# Fitting a minibinder to L-threonylcarbamoyladenylate synthase

A surface that mixes oily patches with charged and polar groups poses an awkward problem for a binder. Covering a nonpolar side chain is usually favorable, but covering a polar one strips away water whose hydrogen bonds need replacing. This site on L-threonylcarbamoyladenylate synthase from Mycoplasmatota has both kinds of chemistry, spread over helices, strands and lysine-rich loops.

The starting minibinder, 92 residues long, met it mainly with three helices and a long loop. A script chose mutations in the binder, applying each set to the running best. All structures and binding effects here were computed, not measured.

Target sequence: MNEYDKLFITTTDTIVGIGGIVSNEVLDALYSIKNRPREKKIIILVSSIDQARTFKEWNERADELAKKVWPGAVTIIINNQGFRMPNQKGLLKLIDSIGPVYMTSANISGQKTISIDQANEVFPNIKNIYNFGKPSGKPSDIYNLDTNEIIKRN

Starting binder: QLGRNTESEFESFVRRMREEREKYGAPLESPQAENKDPNAIEDANGLDVAELLLEQRRRAASGEGAEEVERHRRELLRLVTGLTEEELRRRQ

Co-folded model of the target and the binder:
């Protein structure tokens, strides 16, 4: 089992992403495979609000917001951590089965995002590739509860 | 379809990850907690939140989009509290 065996590439409701279960090993692998600066934190996808509630960063403000906007293309930032419940049934079932996951765009840092069909070529060391349907291509809105700012994506 | 993977390979991956979760449990705290900058985040779309906020703030400072930023701030307050605009006015 190599360091990338816990990673998977998947369609989401927004773009093709790469991720794995929330752990130090997965986080290290994601920064390595993407050649990504460690200062840039990675968001966590959850299968339900109950799953988000298991994190110490999560609080009542985030909970009230999530009840109104999730599942969907809305990232909630609270206590320095981003969370999202994707609107993609297959991905939700996967996350429900394995637990919350780190997720980021499936691209080498500084390069274009890919289609799911390109995943094996761009990331030949990732065996786990899942297609749950075509992403919208539209990025999520960002609701930052630490700064009380919203970035709407058109 | 499961992209390149077969259903058997998918089921095997899911089983291994569930076993790992059950054996070690989920952490109660994000491993990234040491970084206190709330904007040092890339969302799942690969977009740099800090850069997006800087651009939004720059536009608002020049007067462009300032009304929209204030409208969004009020929207956020309403969503977080669960109160309508009417109920928020009564609490002022």
């Amino acid at each position: 089992m190599n360091e990338y065996d816990k990673l998977f590439i998947t369609t989401t409701d927004t773009i093709v992403g790469i991720g794995g279960i929330v752990s130090n090993e997965v986080l290290d692998a994601l920064y390595s495979i993407k050649n990504r600066p460690r200062e840039k934190k990675i968001i966590i996808l959850v299968s339900s609000i109950d799953q988000a509630r298991t994190f110490k960063e999560w609080n009542e403000r985030a909970d009230e917001l999530a009840k109104k906007v999730w599942p969907g293309a809305v990232t909630i930032i609270i206590n320095n951590q981003g969370f999202r419940m994707p609107n993609q049934k297959g991905l939700l079932k996967l996350i429900d089965s394995i637990g919350p996951v780190y997720m980021t765009s499936a691209n080498i840092s500084g390069q274009k995002t890919i289609s799911i069909d390109q995943a094996n070529e761009v990331f030949p060391n990732i065996k786990n590739i899942y297609n749950f349907g075509k992403p919208s291509g539209k990025p999520s809105d960002i609701y930052n509860l630490d700064t009380n700012e919203i970035i709407k994506r058109n | 379809q499961l992209g390149r993977n077969t259903e058997s390979e998918f089921e095997s991956f899911v089983r291994r990850m569930r076993e790992e979760r059950e054996k070690y449990g989920a952490p109660l705290e994000s491993p990234q907690a040491e970084n206190k900058d709330p904007n040092a985040i890339e969302d799942a779309n690969g977009l740099d939140v800090a850069e997006l906020l800087l651009e939004q703030r720059r536009r608002a400072a020049s007067g462009e989009g300032a009304e929209e930023v204030e409208r969004h701030r009020r929207e956020l307050l309403r969503l977080v509290t669960g109160l309508t605009e009417e109920e928020l006015r009564r609490r002022q």

## 1. Glu19Ala

Glu19, in the binder's first helix, had no lasting contact with the target. With Glu19Ala, the binder was predicted to bind just as before, and the starting design was kept. Alanine found no partner either, which probably explains why losing the charge mattered so little.

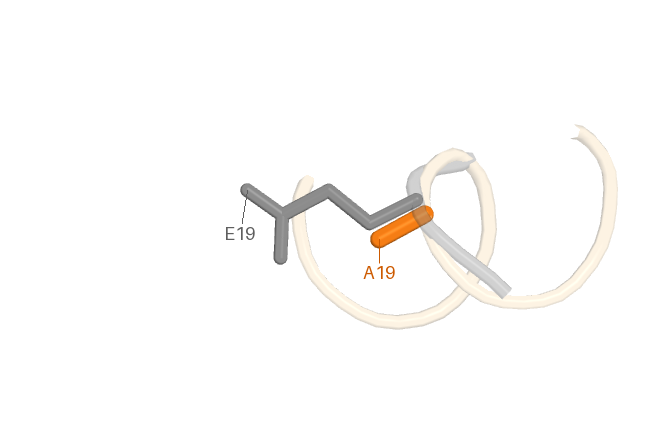
Glu19Ala, with the old side chain gray and the new one orange; target residues, blue in other close-ups, are too distant to appear. Throughout, dashed lines are the polar contacts of just the one model drawn; the discussion ignores those that don't recur across predictions.

## 2. Arg4Ile + Asp48Asn

Both positions lay in binder loops, where Arg4 hydrogen-bonded to target Asn120 and Asp48 formed a salt bridge with target Lys40. The pair had no clear effect on predicted binding and was dropped. Ile4 rested against target Ile129, while Asn48 only grazed the lysine. Either the lost polar contacts were worth little or the new nonpolar one compensated.

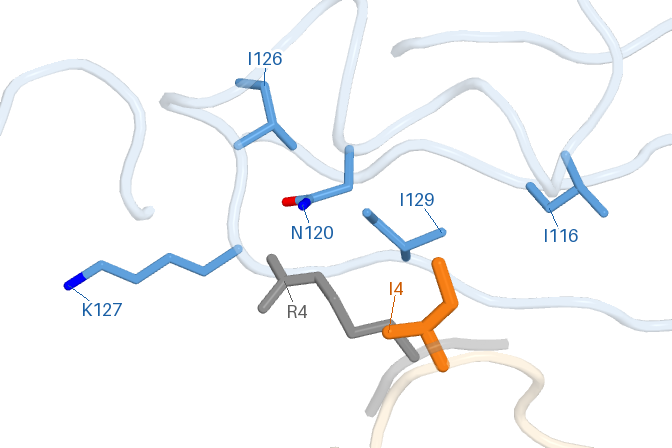
Arg4Ile beside target Asn120, Lys127 and Ile129.

## 3. Phe13Gly + Gln32Ser

Phe13, in the first helix, lay against target Lys6, Phe8, Asn128 and Tyr130. Gln32, in the long loop, hydrogen-bonded to target Tyr31, Gln81 and the Ile42 backbone. In the prediction, replacing both left the complex about as stable as before, and neither change was kept.

Gly13 lost its hold on the target, and Ser32 made only a backbone hydrogen bond to target Lys41. Even with some gains elsewhere, the contacts do not explain why so much loss was tolerated.

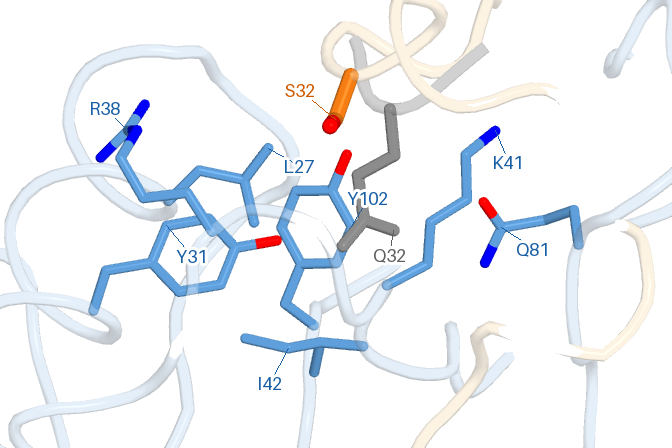
Gln32Ser among target Tyr31, Lys41, Ile42 and Gln81.

## 4. Arg4Phe + Leu52Phe

Arg4 bonded to target Asn120, and Leu52, in the second helix, touched target Ile151. No effect on affinity was expected from this pair, so the starting design stayed. Phe4 spread across target Asp117, Asn120 and Ile129, while Phe52 kept leucine's partner. The rings apparently offered an even trade.

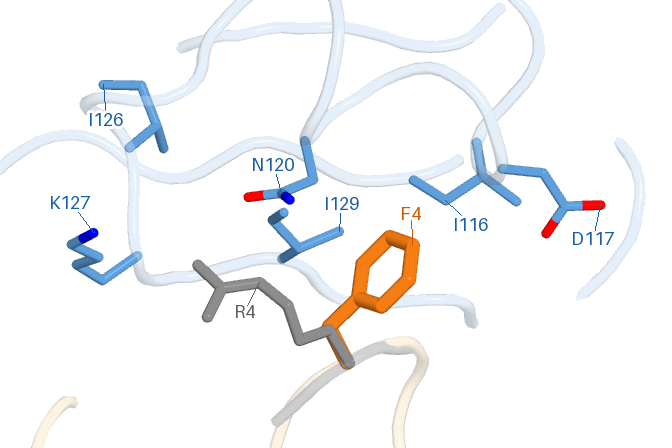
Arg4Phe near target Asp117, Asn120 and Ile129.

## 5. Leu28Tyr + Leu52Arg

Leu28, in the long loop, shared a backbone hydrogen bond with target Lys56, and Leu52 sat against target Ile151. For this variant, expected binding was on par with the running best's, and it was set aside. Tyr28 moved the backbone bond to target Thr54 and leaned on Phe55 and Pro100. Arg52 bonded to target Asn154 and the Lys152 backbone. Losses elsewhere in the loop may have offset these gains.

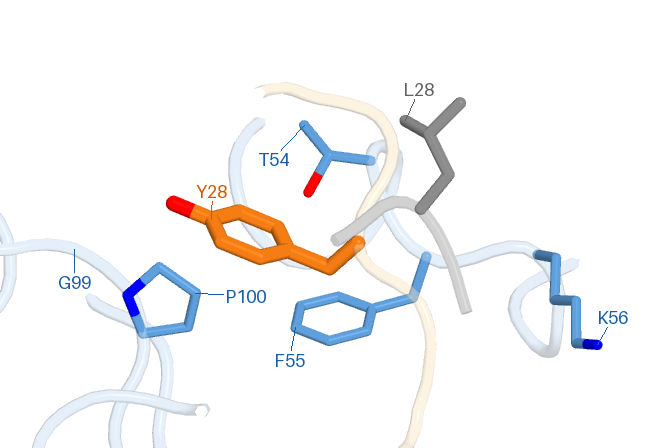
Leu28Tyr with target Thr54, Phe55, Lys56 and Pro100.

## 6. Ser30Asn

Ser30, also in the long loop, hydrogen-bonded to target Gln81 and, through its own backbone, to target Glu57. With Ser30Asn, the binder was predicted to bind more avidly, and this became the running best.

Asn30 hydrogen-bonded to target Glu57, Gln81 and Tyr102 and nestled against Phe55. Its amide reaches farther than a serine hydroxyl and has separate donor and acceptor groups, which probably suited this polar cluster.

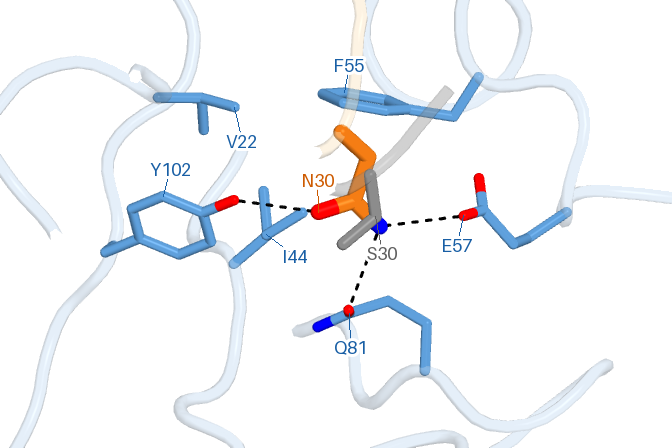
Ser30Asn among target Phe55, Glu57, Gln81 and Tyr102.

## 7. Gly3Asp

Gly3, near the binder's amino terminus, only brushed target Ile129, Tyr130 and Asn131. Gly3Asp made no real difference to computed binding and was not retained. Aspartate formed no persistent contact, so its charge presumably had little to act on.

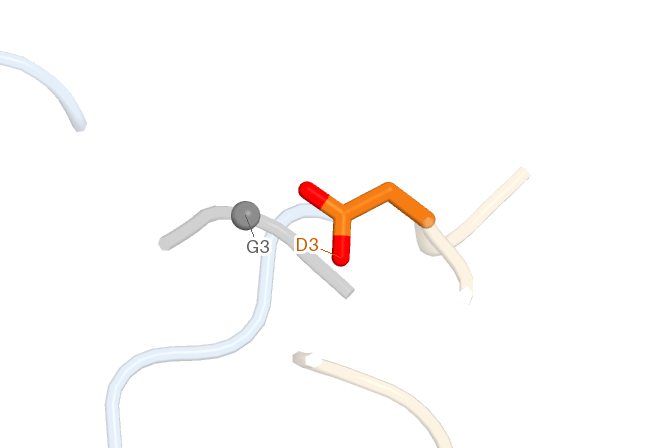
Gly3Asp, with the old binder overlaid on the new pose and no target residue near enough to draw.

## 8. Ala44Asp + Glu75Arg

Ala44, in the long loop, touched target Ile15 and made a backbone hydrogen bond to Ser105. Glu75, in the third helix, bonded to target Tyr143, touched Ile150 and paired with Lys152. Together the mutations stabilized the modelled complex, and both were carried forward.

Asp44 formed a salt bridge with target Arg84 and hydrogen bonds with Thr14 and Ser140, while Arg75 kept only the tyrosine bond. A better-filled pocket around Asp44 is a plausible cause, although this design did not separate the two changes.

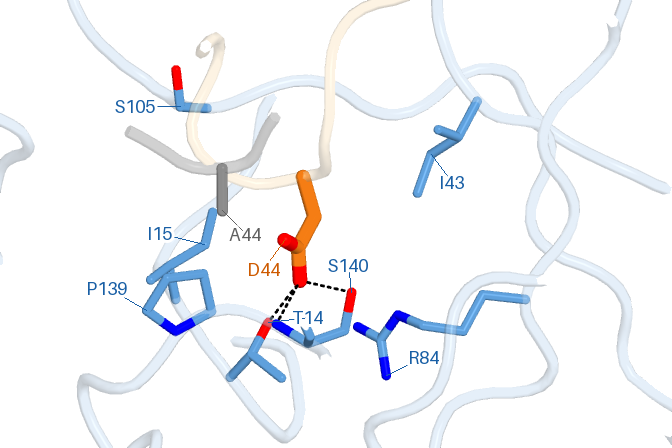
Ala44Asp among target Thr14, Arg84, Pro139 and Ser140.

## 9. Asn30Gly

Binder Asn30 linked target Glu57, Gln81 and Tyr102. The predicted effect of Asn30Gly on affinity was detrimental, so asparagine stayed. Glycine held none of those contacts and may also have loosened the loop, supporting the idea that the amide's bonds were useful.

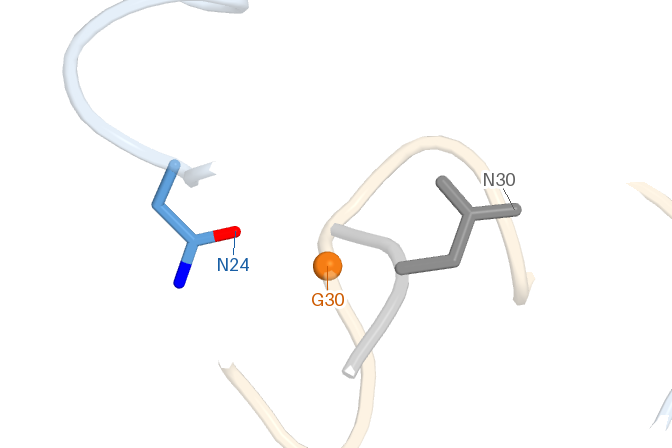
Asn30Gly near target Asn24, with the old binder overlaid on the new pose.

## 10. Asp44Leu + Arg75Tyr

Asp44 engaged target Thr14, Arg84 and Ser140, and Arg75 bonded to target Tyr143. This variant was expected to bind about as well as the running best, which remained in place. Leu44 settled against target Ile15, Met103 and Thr104, and Tyr75 against target Ile150. Nonpolar contact may have made up for the lost polar bonds.

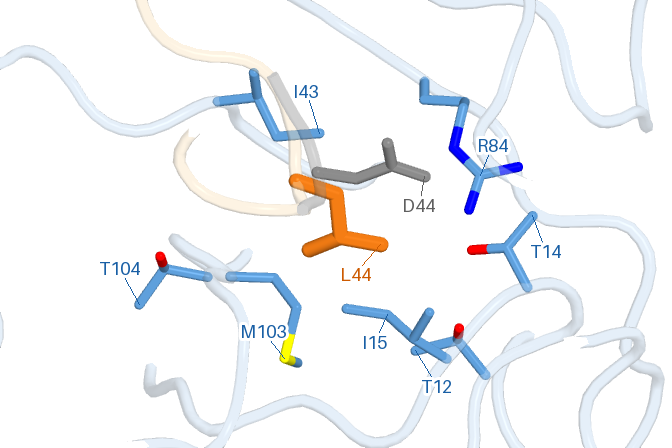
Asp44Leu with target Ile15, Arg84, Met103 and Thr104.

## 11. Asp44Met

Here Asp44, the partner of target Arg84, was replaced alone. With Asp44Met, the binder was predicted to hold the target much as before, and aspartate was retained. Methionine reached target Thr12, Ile15, Ile43, Met103 and Thr104. A negative charge thus seemed optional, probably because the pocket offers both a polar side and a greasy one.

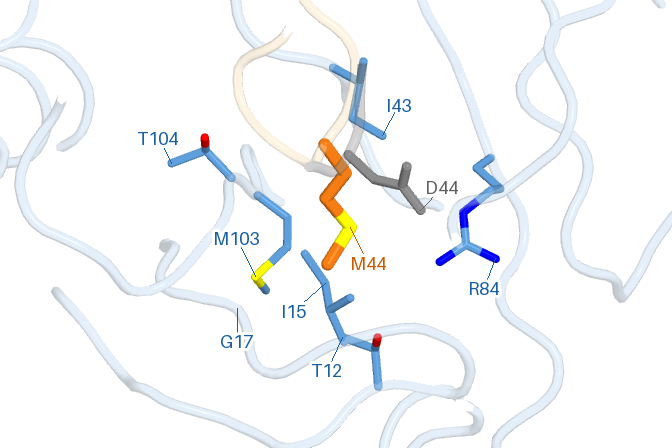
Asp44Met among target Thr12, Ile15, Ile43, Met103 and Thr104.

## 12. Arg16Ala + Asp44Ala

Arg16, in the first helix, skimmed target Met1 and Asp5, while Asp44 held its network with target Thr14, Arg84 and Ser140. The two mutations greatly weakened predicted binding and were discarded.

Ala16 had no stable partner, and Ala44 managed only contact with target Ile43 and a backbone bond to Ser105. Unlike leucine or methionine, alanine was probably too small to compensate for the lost network, though removing Arg16 may have contributed.

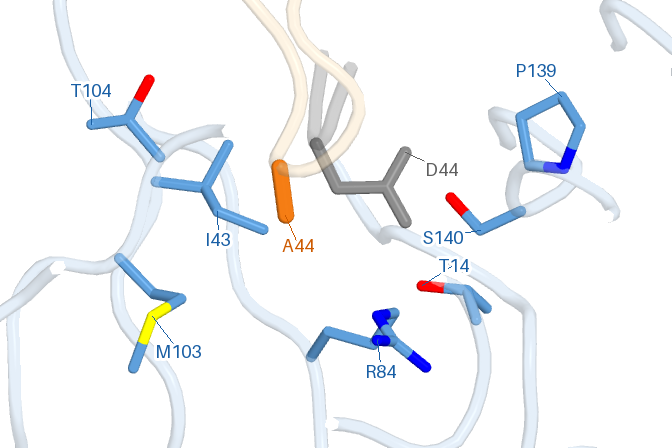
Asp44Ala with target Thr14, Ile43, Arg84 and Ser140.

## 13. Leu47Glu + His72Asn

Leu47, late in the long loop, hardly reached target Arg153. His72, in the third helix, lay against target Ile150 and Lys152. The computed outcome was a more stable complex, making this the running best.

Glu47 formed a salt bridge with target Arg153, while Asn72 kept only the isoleucine contact. The new charge pair is the likelier explanation, but neither mutation was tried alone.

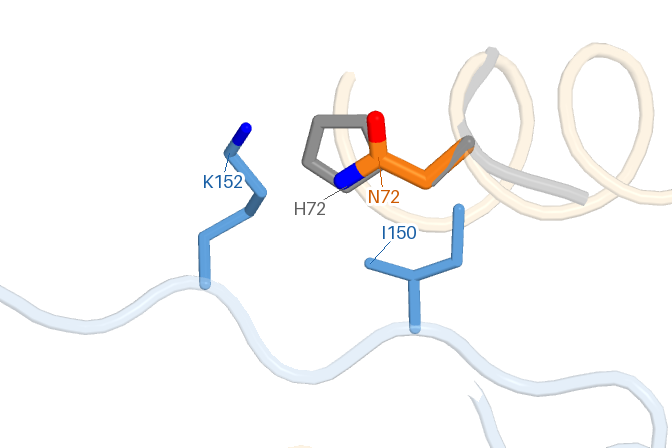
His72Asn beside target Ile150 and Lys152.

## 14. Thr6Ser + Arg91Leu

Neither Thr6, in the binder's opening loop, nor Arg91, in its fourth helix, consistently touched the target. No change in affinity was predicted, and the pair was dropped. Both replacements also stayed out of the interface, the likely reason they went unnoticed.

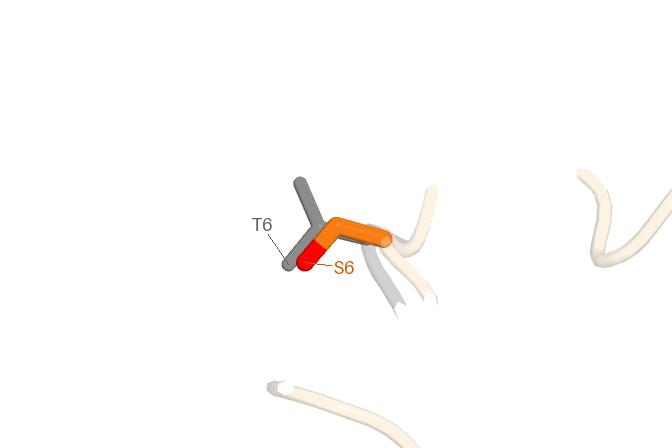
Thr6Ser, with no target residue close enough to show.

## 15. Ala40Asn

Ala40, in the long loop, shared a backbone hydrogen bond with target Lys41. For Ala40Asn, expected binding matched the running best's, so alanine stayed. Asparagine preserved that bond and added contact with target Glu39 and Lys40, suggesting that the backbone mattered more here than the side chain.

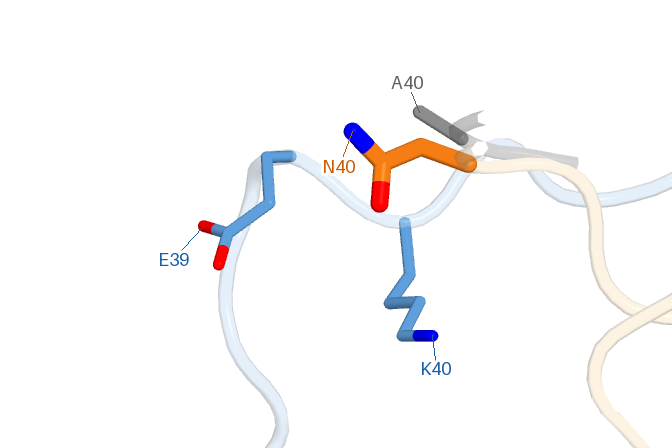
Ala40Asn next to target Glu39 and Lys40.

## 16. Asp43Thr + Val80Pro

Asp43, in the long loop, touched target Ile142 and paired with Arg153. Val80, in the third helix, rested on target Arg61. With both replaced, the binder was predicted to bind about as avidly, and the running best stood.

Thr43 kept the isoleucine contact without the salt bridge, and Pro80 met target Glu60 and Glu64. Binder Glu47 may have been partner enough for target Arg153.

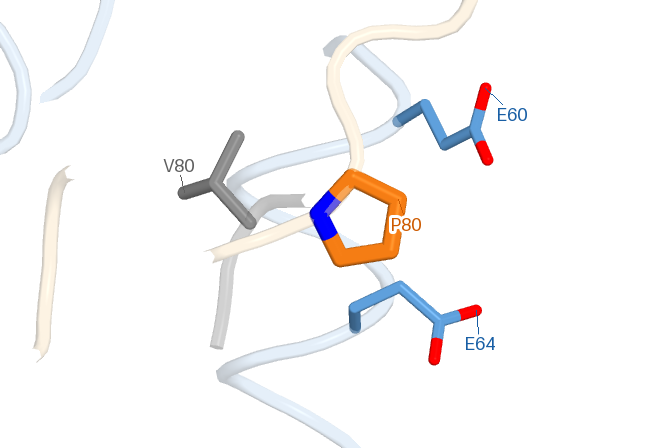
Val80Pro near target Glu60 and Glu64, with the old binder overlaid on the new pose.

## 17. Gln32Lys + Arg57Ala

Gln32 hydrogen-bonded to target Tyr31, Gln81 and the Ile42 backbone, and Arg57, in the second helix, formed a salt bridge with target Glu149. The pair weakened modelled binding and was rejected.

Neither new residue held a contact, and binder Asn30 lost its bond to target Glu57. Since serine was tolerated at position 32 in design 3, losing glutamine seems an incomplete explanation. A positive charge near target Lys41, the missing salt bridge, or both could be responsible.

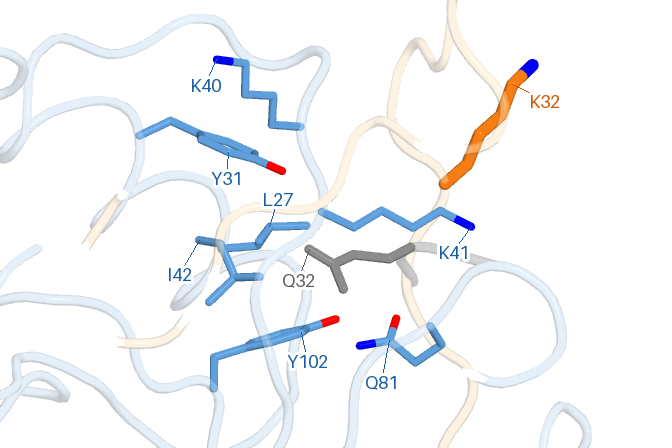
Gln32Lys with target Tyr31, Lys40, Lys41 and Gln81.

## What this target wants from a binder

The best overall was design 13, carrying Ser30Asn + Ala44Asp + Leu47Glu + His72Asn + Glu75Arg. Its predicted binding was far better than the starting design's, and its interface was modelled with confidence.

Final binder: QLGRNTESEFESFVRRMREEREKYGAPLENPQAENKDPNAIEDDNGEDVAELLLEQRRRAASGEGAEEVERNRRRLLRLVTGLTEEELRRRQ

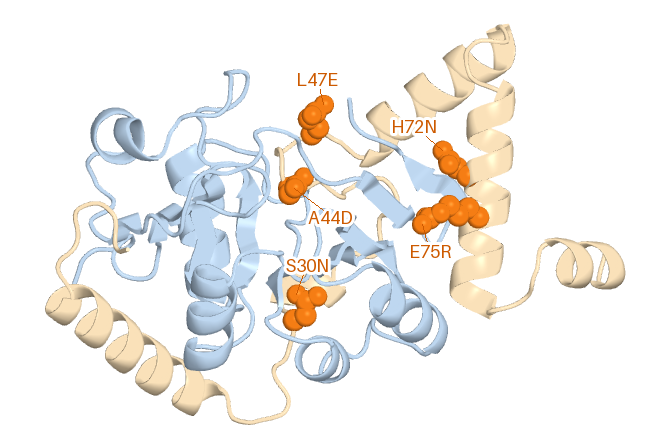
The final complex, with the target pale blue, the binder pale orange and the side chains that differ from the start as orange spheres.

The predictions favor close attention to the binder's long loop. The clearest preference is asparagine at position 30, bonding to target Glu57, Gln81 and Tyr102. Position 44 appears to need more bulk than alanine, either aspartate reaching target Arg84 or leucine or methionine meeting the nonpolar wall. Glutamate at 47, facing target Arg153, also looks favorable, though it arrived together with Asn72.

The binder's helices supply much of the nonpolar contact, through Phe10, Met17, Val49, Leu53 and Leu76, but these were never varied. Changes near the chain ends brought no predicted gain, and extra contacts alone often brought none. The predictions argue against glycine at 30 and, less certainly because the mutations came in pairs, against alanine at 44, lysine at 32 and removing Arg16 or Arg57.